The target was the KfrA N-terminal DNA-binding domain-containing protein from Pseudoalteromonas.

Target sequence: MHPAVQKAIADLVAEGKTPSVALTKARLSGSIPMPVIIAGISAYKNNPDIVTQPLPPFSEQDTPSGQSQLDRIEQKLDRLLFLLEKS

Starting minibinder: SMYELALFLDAAKKAVKDTKGGSLRDLKLDLLAKFYMVENENGVELQESNLQAIANVIKEERAQ

Predicted starting complex, target first:
């Protein structure tokens, strides 16, 4: 897990909050890609103890890119939010 | 299929709960992350034809 993401999740948990992507992203600089943030939240949900454990050195080369997939989903979400207004 | 739709509906309900009290921007970001994970974990793709059903469930969940 990226160290900055780990810290953001740990801070949220210490405040009694559920780590969402929005809350986690708000605690990070804009340079951390969404797939990296999502990977960290998924790892936390699978093993909450990792926020208190030392992590090995993180390499961004080990994080798969999913940005084109995220773009396609986002287009559908914009449509979904439009449908929320009409329904 | 109904199974695939159920996966996205469940994820959408969780996103509403996880962003309760937040903005629609917060909801959109969490939906994006959760639908991304559903697609990758289950080998499925969010379909345009399912969006109205998902929207209805989100509206119901947000009204609670």
């Amino acid at each position: 897990m990226h160290p900055a993401v780990q810290k953001a999740i740990a801070d949220l948990v210490a405040e009694g909050k559920t780590p969402s992507v929005a809350l986690t992203k708000a605690r990070l600089s804009g340079s951390i890609p969404m797939p990296v943030i999502i990977a960290g939240i998924s790892a936390y949900k699978n093993n909450p103890d990792i926020v208190t454990q030392p992590l090995p050195p993180f390499s961004e080369q080990d994080t798969p890119s999913g940005q084109s997939q995220l773009d396609r989903i986002e287009q559908k979400l914009d449509r979904l939010l439009f449908l929320l207004e009409k329904s | 299929s109904m199974y695939e739709l159920a996966l996205f509906l469940d994820a959408a309900k969780k996103a509403v709960k996880d962003t309760k009290g937040g903005s629609l921007r917060d909801l959109k970001l969490d939906l994006l992350a959760k639908f991304y994970m559903v697609e990758n974990e289950n080998g499925v793709e969010l379909q345009e034809s399912n969006l109205q059903a998902i929207a209805n469930v989100i509206k119901e969940e947000r009204a609670q």

All structures and binding outcomes here were computed, not measured.

## Mutant 1: Y36T/A55D

Tyr36, on binder helix 2, lay against target Ile38, Gly66, Gln69, Leu70 and Ile73, while Ala55 on helix 3 met target Leu80 and Leu84. What Y36T/A55D did was sharply reduce predicted binding. No reliable pose emerged, but threonine probably underfilled the aromatic site, and aspartate would have put a charge against leucines.

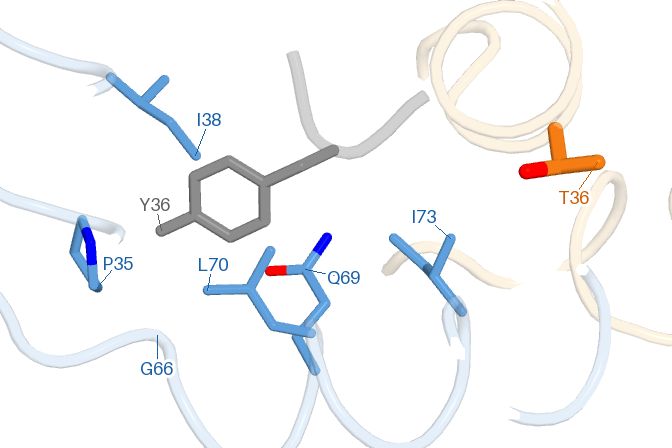
Y36T overlaid on the earlier pose, with the old side chain gray, the new one orange, and target residues including Ile38, Leu70 and Ile73 blue. The close-ups each come from a single predicted structure, whose polar contacts are dashed; the discussion ignores those that don't recur across predictions.

## Mutant 2: L29W/E48Y

Binder Leu29 on helix 2 grazed target Val21, Lys25 and Met34, and Glu48 on helix 3 paired with target Arg79. Judged against the working design, still the starting sequence, the modelled hold was far looser. The binder could not be placed confidently; crowding by tryptophan and loss of the salt bridge were both plausible causes.

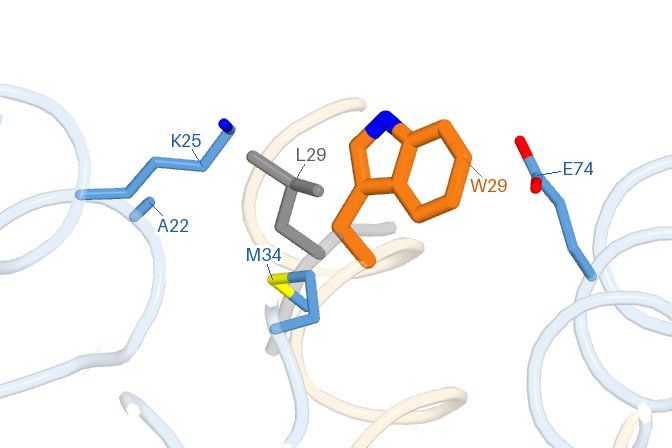
L29W overlaid on the earlier pose, near target Ala22, Lys25 and Met34.

## Mutant 3: L9I/L29D/E48D/N50Y

Binder Leu29 and Glu48 changed again, alongside Leu9 and Asn50, which had no lasting target contact. Predicted affinity came out about level, and the substitutions were not kept. Asp29 formed a salt bridge with target Lys25, and Asp48 paired with target Lys76 instead of Arg79. Losses elsewhere, including binder Leu46's backbone hydrogen bond to Lys76, may have offset the gains.

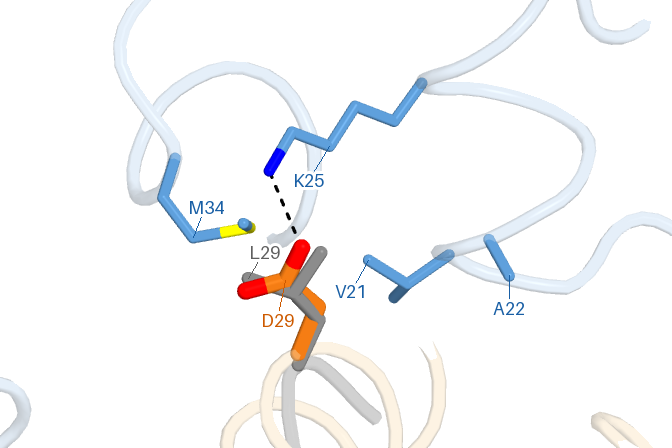
L29D with target Val21, Ala22, Lys25 and Met34.

## Mutant 4: L32V/A33S/E39S/E45L

On binder helix 2, Leu32 touched target Leu70, Ile73, Glu74 and Leu77, Ala33 met Val21 and Ile38, and Glu39 hydrogen-bonded to Gln69. The binder's loop residue Glu45 paired with target Lys76. In this mutant, predicted recognition of the target was poorer. With no dependable pose, thinner hydrophobic packing and lost polar pairings could only be suspected.

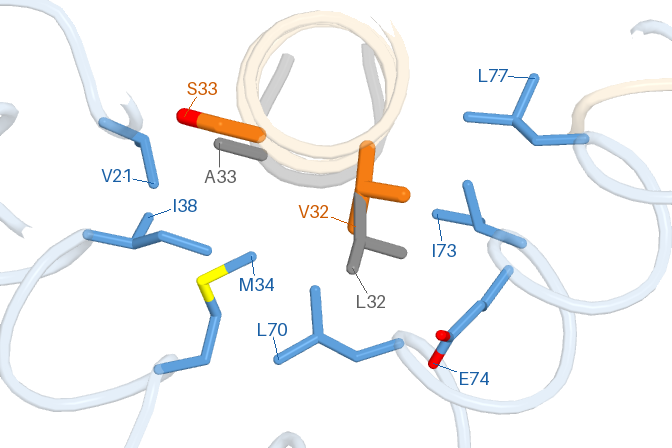
L32V/A33S with target Val21, Ile38, Leu70, Ile73 and Leu77.

## Mutant 5: D30L/E39D

Binder Asp30 on helix 2 brushed target Ser20 and Val21, while Glu39 reached target Gln69 and Ile73. The effect of D30L/E39D was to cut computed binding heavily. The pose was uncertain, but aspartate may have been too short to reach Gln69, and leucine removed a potential hydrogen-bond acceptor.

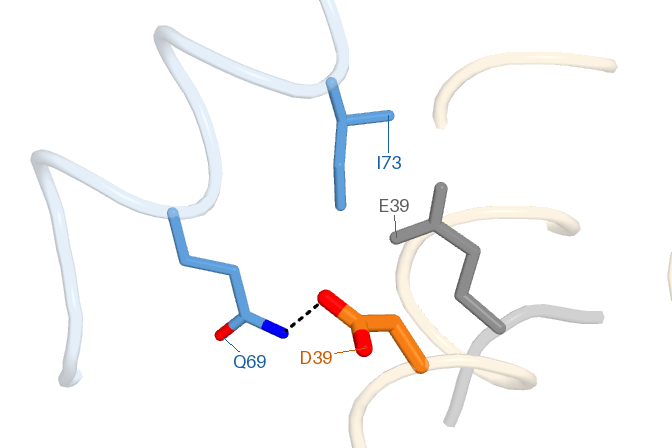
E39D with target Gln69 and Ile73.

## Mutant 6: A33M/K34Y

Binder Ala33 faced target Val21 and Ile38, and its neighbor Lys34 made no consistent contact. Compared with the working design, the predicted hold was firmer, and both substitutions were carried forward. Met33 kept alanine's partners and added target Ile41, while Tyr34 skimmed target Lys45. The longer nonpolar side chain at 33 probably covered this hydrophobic patch more fully, though neither substitution was tested alone.

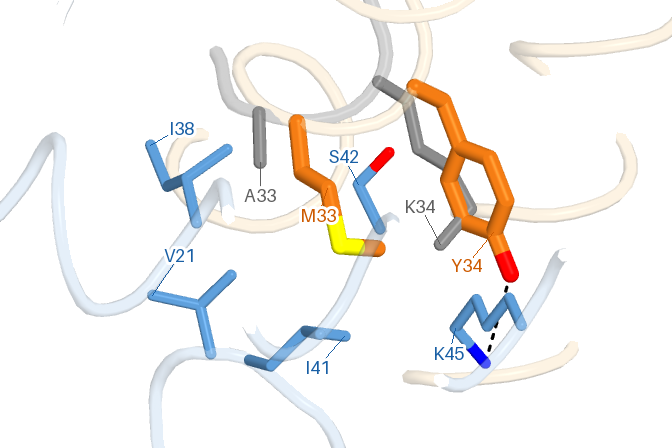
A33M/K34Y with target Val21, Ile38, Ile41 and Lys45.

## Mutant 7: D18Y/K28R

Asp18 on binder helix 1 just reached target Lys45. Lys28 on helix 2 formed salt bridges with target Glu74 and Asp78 and lay along Leu77 and Leu81. The mutant lost predicted affinity. Tyr18 found target Thr18, and Arg28 kept both bridges but left Leu77, suggesting that lysine's fit mattered as well as its charge, although Tyr18 could also have been responsible.

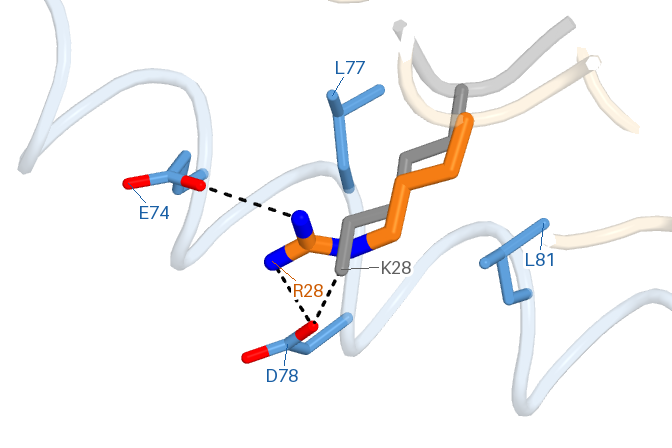
K28R with target Glu74, Leu77, Asp78 and Leu81.

## Mutant 8: D18Q/L32Y

Binder Asp18 sat at the rim by target Lys45, whereas Leu32 nestled among target Leu70, Ile73, Glu74 and Leu77. Modelled recognition was poorer in this mutant. Gln18 made only glancing contacts. Tyr32 retained leucine's partners and added target Met34, but binder Phe35 lost target Ile73, so the rigid ring may have disturbed neighboring packing.

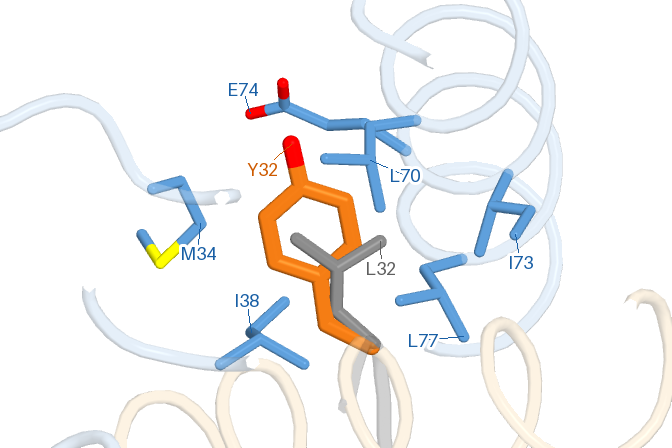
L32Y with target Met34, Leu70, Ile73 and Leu77.

## Mutant 9: L31G/Y36N

On binder helix 2, Leu31 rested on target Leu77, and Tyr36 covered target Ile38, Gln69, Leu70 and Ile73. What this pair did was greatly weaken predicted binding, leaving no trustworthy pose. Both substitutions removed hydrophobic bulk and introduced poor helix formers, so packing and the helix itself may have suffered.

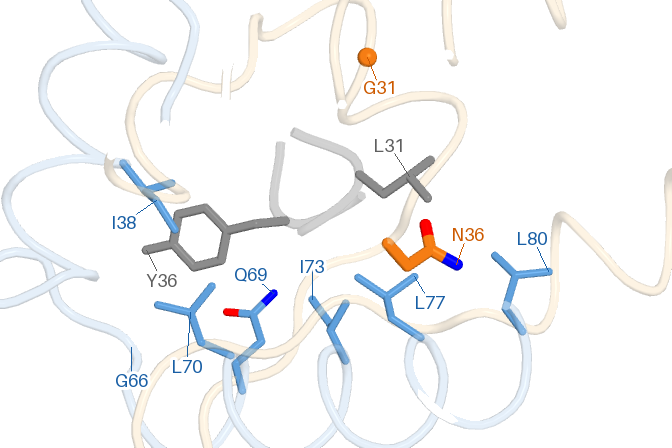
L31G/Y36N overlaid on the earlier pose, near target Ile38, Leu70, Ile73 and Leu77.

## Mutant 10: N40Y/I54Q

Binder Asn40 on helix 2 hydrogen-bonded to target Gln69, and Ile54 on helix 3 leaned on target Leu80. Relative to the working design, the computed grip was much looser. The complex was not confidently modelled, but tyrosine may have been too large to preserve the bond, and polar glutamine was probably a poor partner for leucine.

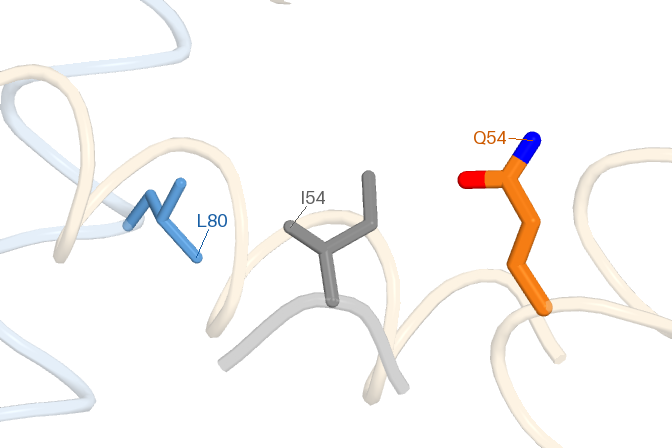
I54Q overlaid on the earlier pose, beside target Leu80.

## Mutant 11: M33N/K59Y

Binder Met33 spanned target Val21, Ile38 and Ile41, while Lys59 on helix 3 touched target Leu84 and hydrogen-bonded to Ser87. The result was a loss of predicted affinity. Asn33 no longer reached Ile41, and Tyr59 kept both neighbors without the hydrogen bond. Either could have contributed, but the outcome fitted a preference for a long nonpolar residue at 33.

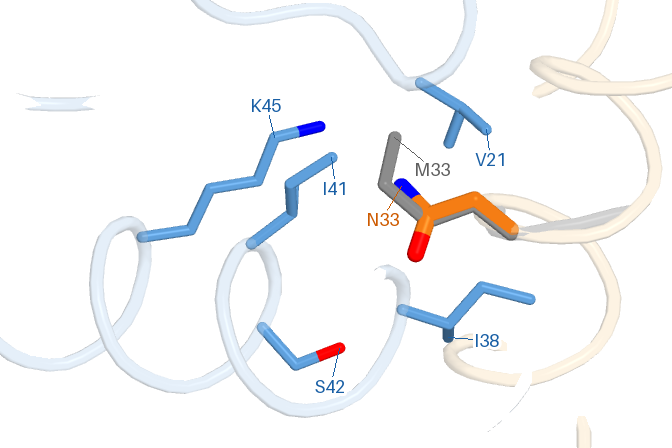
M33N with target Val21, Ile38 and Ile41.

## Mutant 12: L32M/Y36F

Binder Leu32 and Tyr36, a helical turn apart, shared target Leu70 and Ile73. Here predicted recognition was better, and the mutant became the working design. Met32 exchanged target Ile73 for Met34, Phe36 kept tyrosine's partners and added target Gly66, and binder Asp30 gained a hydrogen bond to the backbone of target Ala22. A flexible chain and a ring without its hydroxyl may together have seated helix 2 better on this largely nonpolar surface.

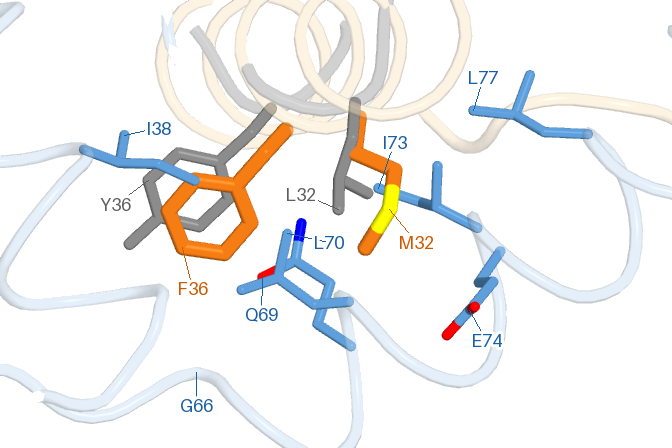
L32M/Y36F with target Ile38, Gly66, Leu70, Ile73 and Leu77.

## Mutant 13: K28N/M32L

Binder Lys28 bridged target Glu74 and Asp78, and Met32 contacted target Met34, Leu70, Glu74 and Leu77. Together, K28N/M32L reduced modelled binding severely. The pose shifted: Asn28 had no stable partner, Leu32 touched only target Ile73, and binder Phe36 lost target Ile38. Since earlier working designs had accommodated Leu32, losing the lysine anchor seemed the likelier cause.

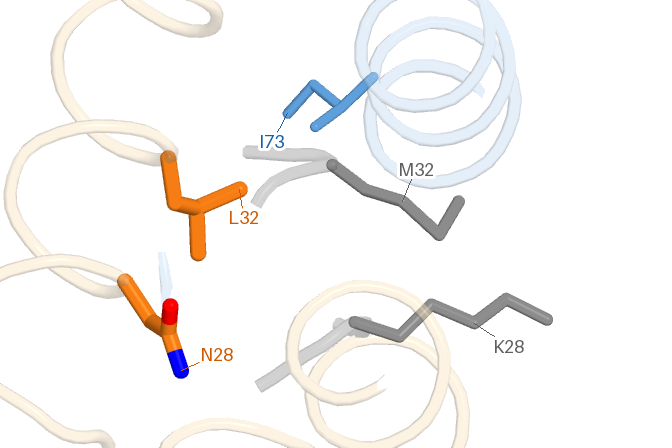
K28N/M32L near target Ile73, with the old binder overlaid on the new pose.

## Mutant 14: G22M/L29D/E48D/K59F

Gly22, in a binder loop, had no regular target contact. Binder Leu29 now lay against target Val21, Ala22, Lys25 and Met34, Glu48 paired with target Arg79, and Lys59 met target Leu84 and Ser87. Judged against the working design, the predicted hold was firmer, and all four substitutions were kept.

Met22 reached target Leu23, Asp29 and Asp48 formed salt bridges with target Lys25 and Lys76 respectively, and Phe59 rested on Ser87. Helix 3 also gained packing against target Leu80 and Leu83. The same aspartates had brought no net gain in mutant 3, so the benefit may have depended on Met22, Phe59 or the remodelled helix 2.

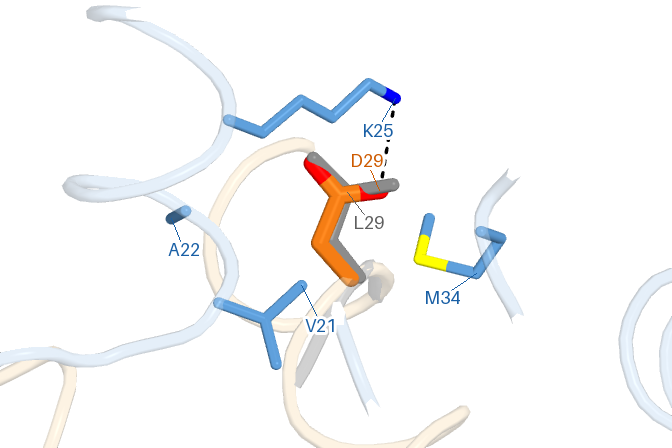
L29D beside target Val21, Ala22, Lys25 and Met34.

## Mutant 15: L24M/L31E/M33S/D48E

Binder Leu24 on helix 2 grazed target Leu81, Leu84 and Glu85. Leu31 covered target Leu77, Met33 occupied the patch around target Ile38, and Asp48 paired with target Lys76. Predicted affinity fell steeply, and no convincing pose was found. A charge beside Leu77 and a small polar residue at 33 were the likeliest causes, as Glu48 had been tolerated before.

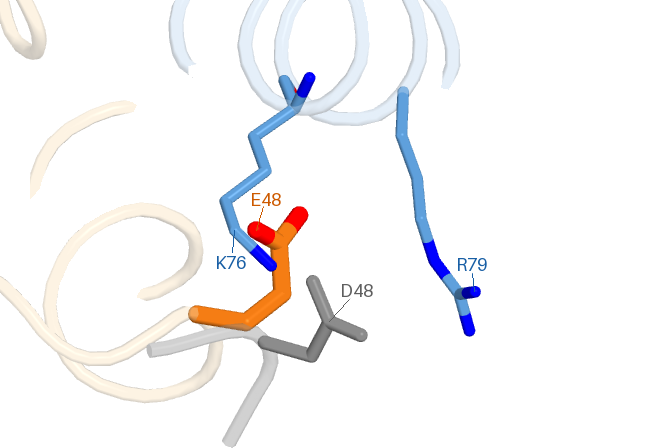
D48E overlaid on the earlier pose, near target Lys76 and Arg79.

## Mutant 16: M33V/I54M

Binder Met33 contacted target Val21, Ile38 and Ile41, and Ile54 contacted target Leu80. In this mutant, computed recognition was poorer. Val33 lost Val21 and picked up target Ser42 and Lys45, while Met54 scarcely reached Leu80. Binder Asp30 lost its bond to target Ala22, and Phe36 left target Gly66 and Ile73. Both substitutions were nonpolar, so shape apparently mattered too.

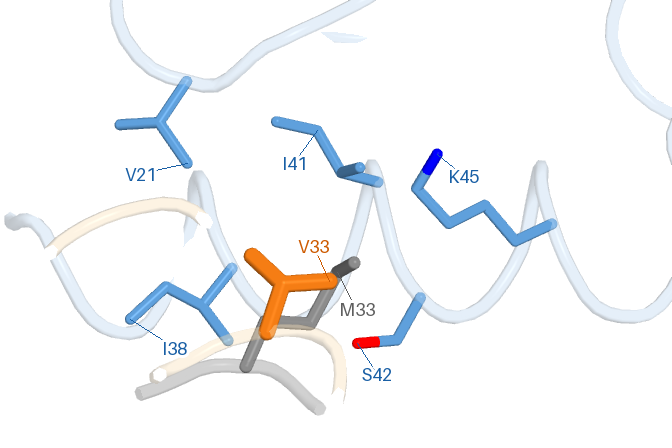
M33V with target Val21, Ile38, Ile41, Ser42 and Lys45.

## What the predictions favored

The best design was mutant 14, which carried G22M/L29D/L32M/A33M/K34Y/Y36F/E48D/K59F and was predicted to bind far better than the start.

Final sequence: SMYELALFLDAAKKAVKDTKGMSLRDLKDDLMMYFFMVENENGVELQDSNLQAIANVIFEERAQ

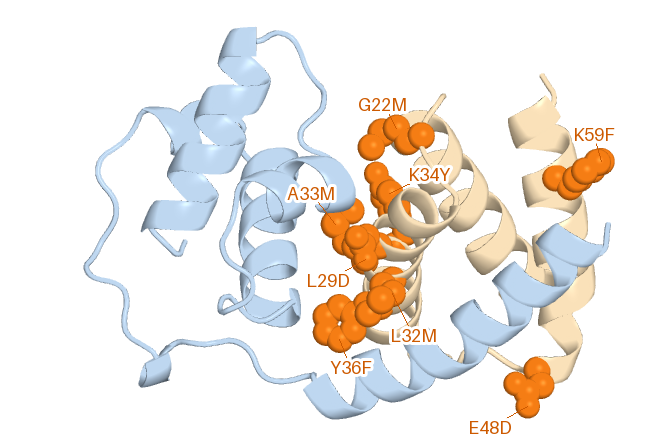
The final complex, with the target pale blue, the binder pale orange and the substituted side chains as orange spheres.

Because substitutions always came in groups, preferences at single positions remained inferences. The predictions favored a hydrophobic face on binder helix 2: Leu31 and Phe35 against target Leu77, flexible Met32 by target Leu70 and Leu77, long Met33 across target Val21, Ile38 and Ile41, and aromatic Phe36 over target Ile38, Leu70 and Ile73. On helix 3, nonpolar Leu51, Ile54, Ala55 and Ile58 covered the target's Leu80 and Leu84 patch, while loop residue Met22 extended to target Leu23.

Around this core, the models favored matched polar partners: binder Lys28 with target Glu74 and Asp78, Asp29 with target Lys25, Asp30 with the target backbone at Val21 and Ala22, Glu39 and Asn40 with target Gln69, and acids at 45 and 48 facing target Arg72 and Lys76.

They disfavored mutants that replaced binder Lys28, put small or polar residues at 31 or 36, placed serine, asparagine or valine at 33, brought polar side chains to 54 or 55, or introduced large rings at 29, 32 or 40.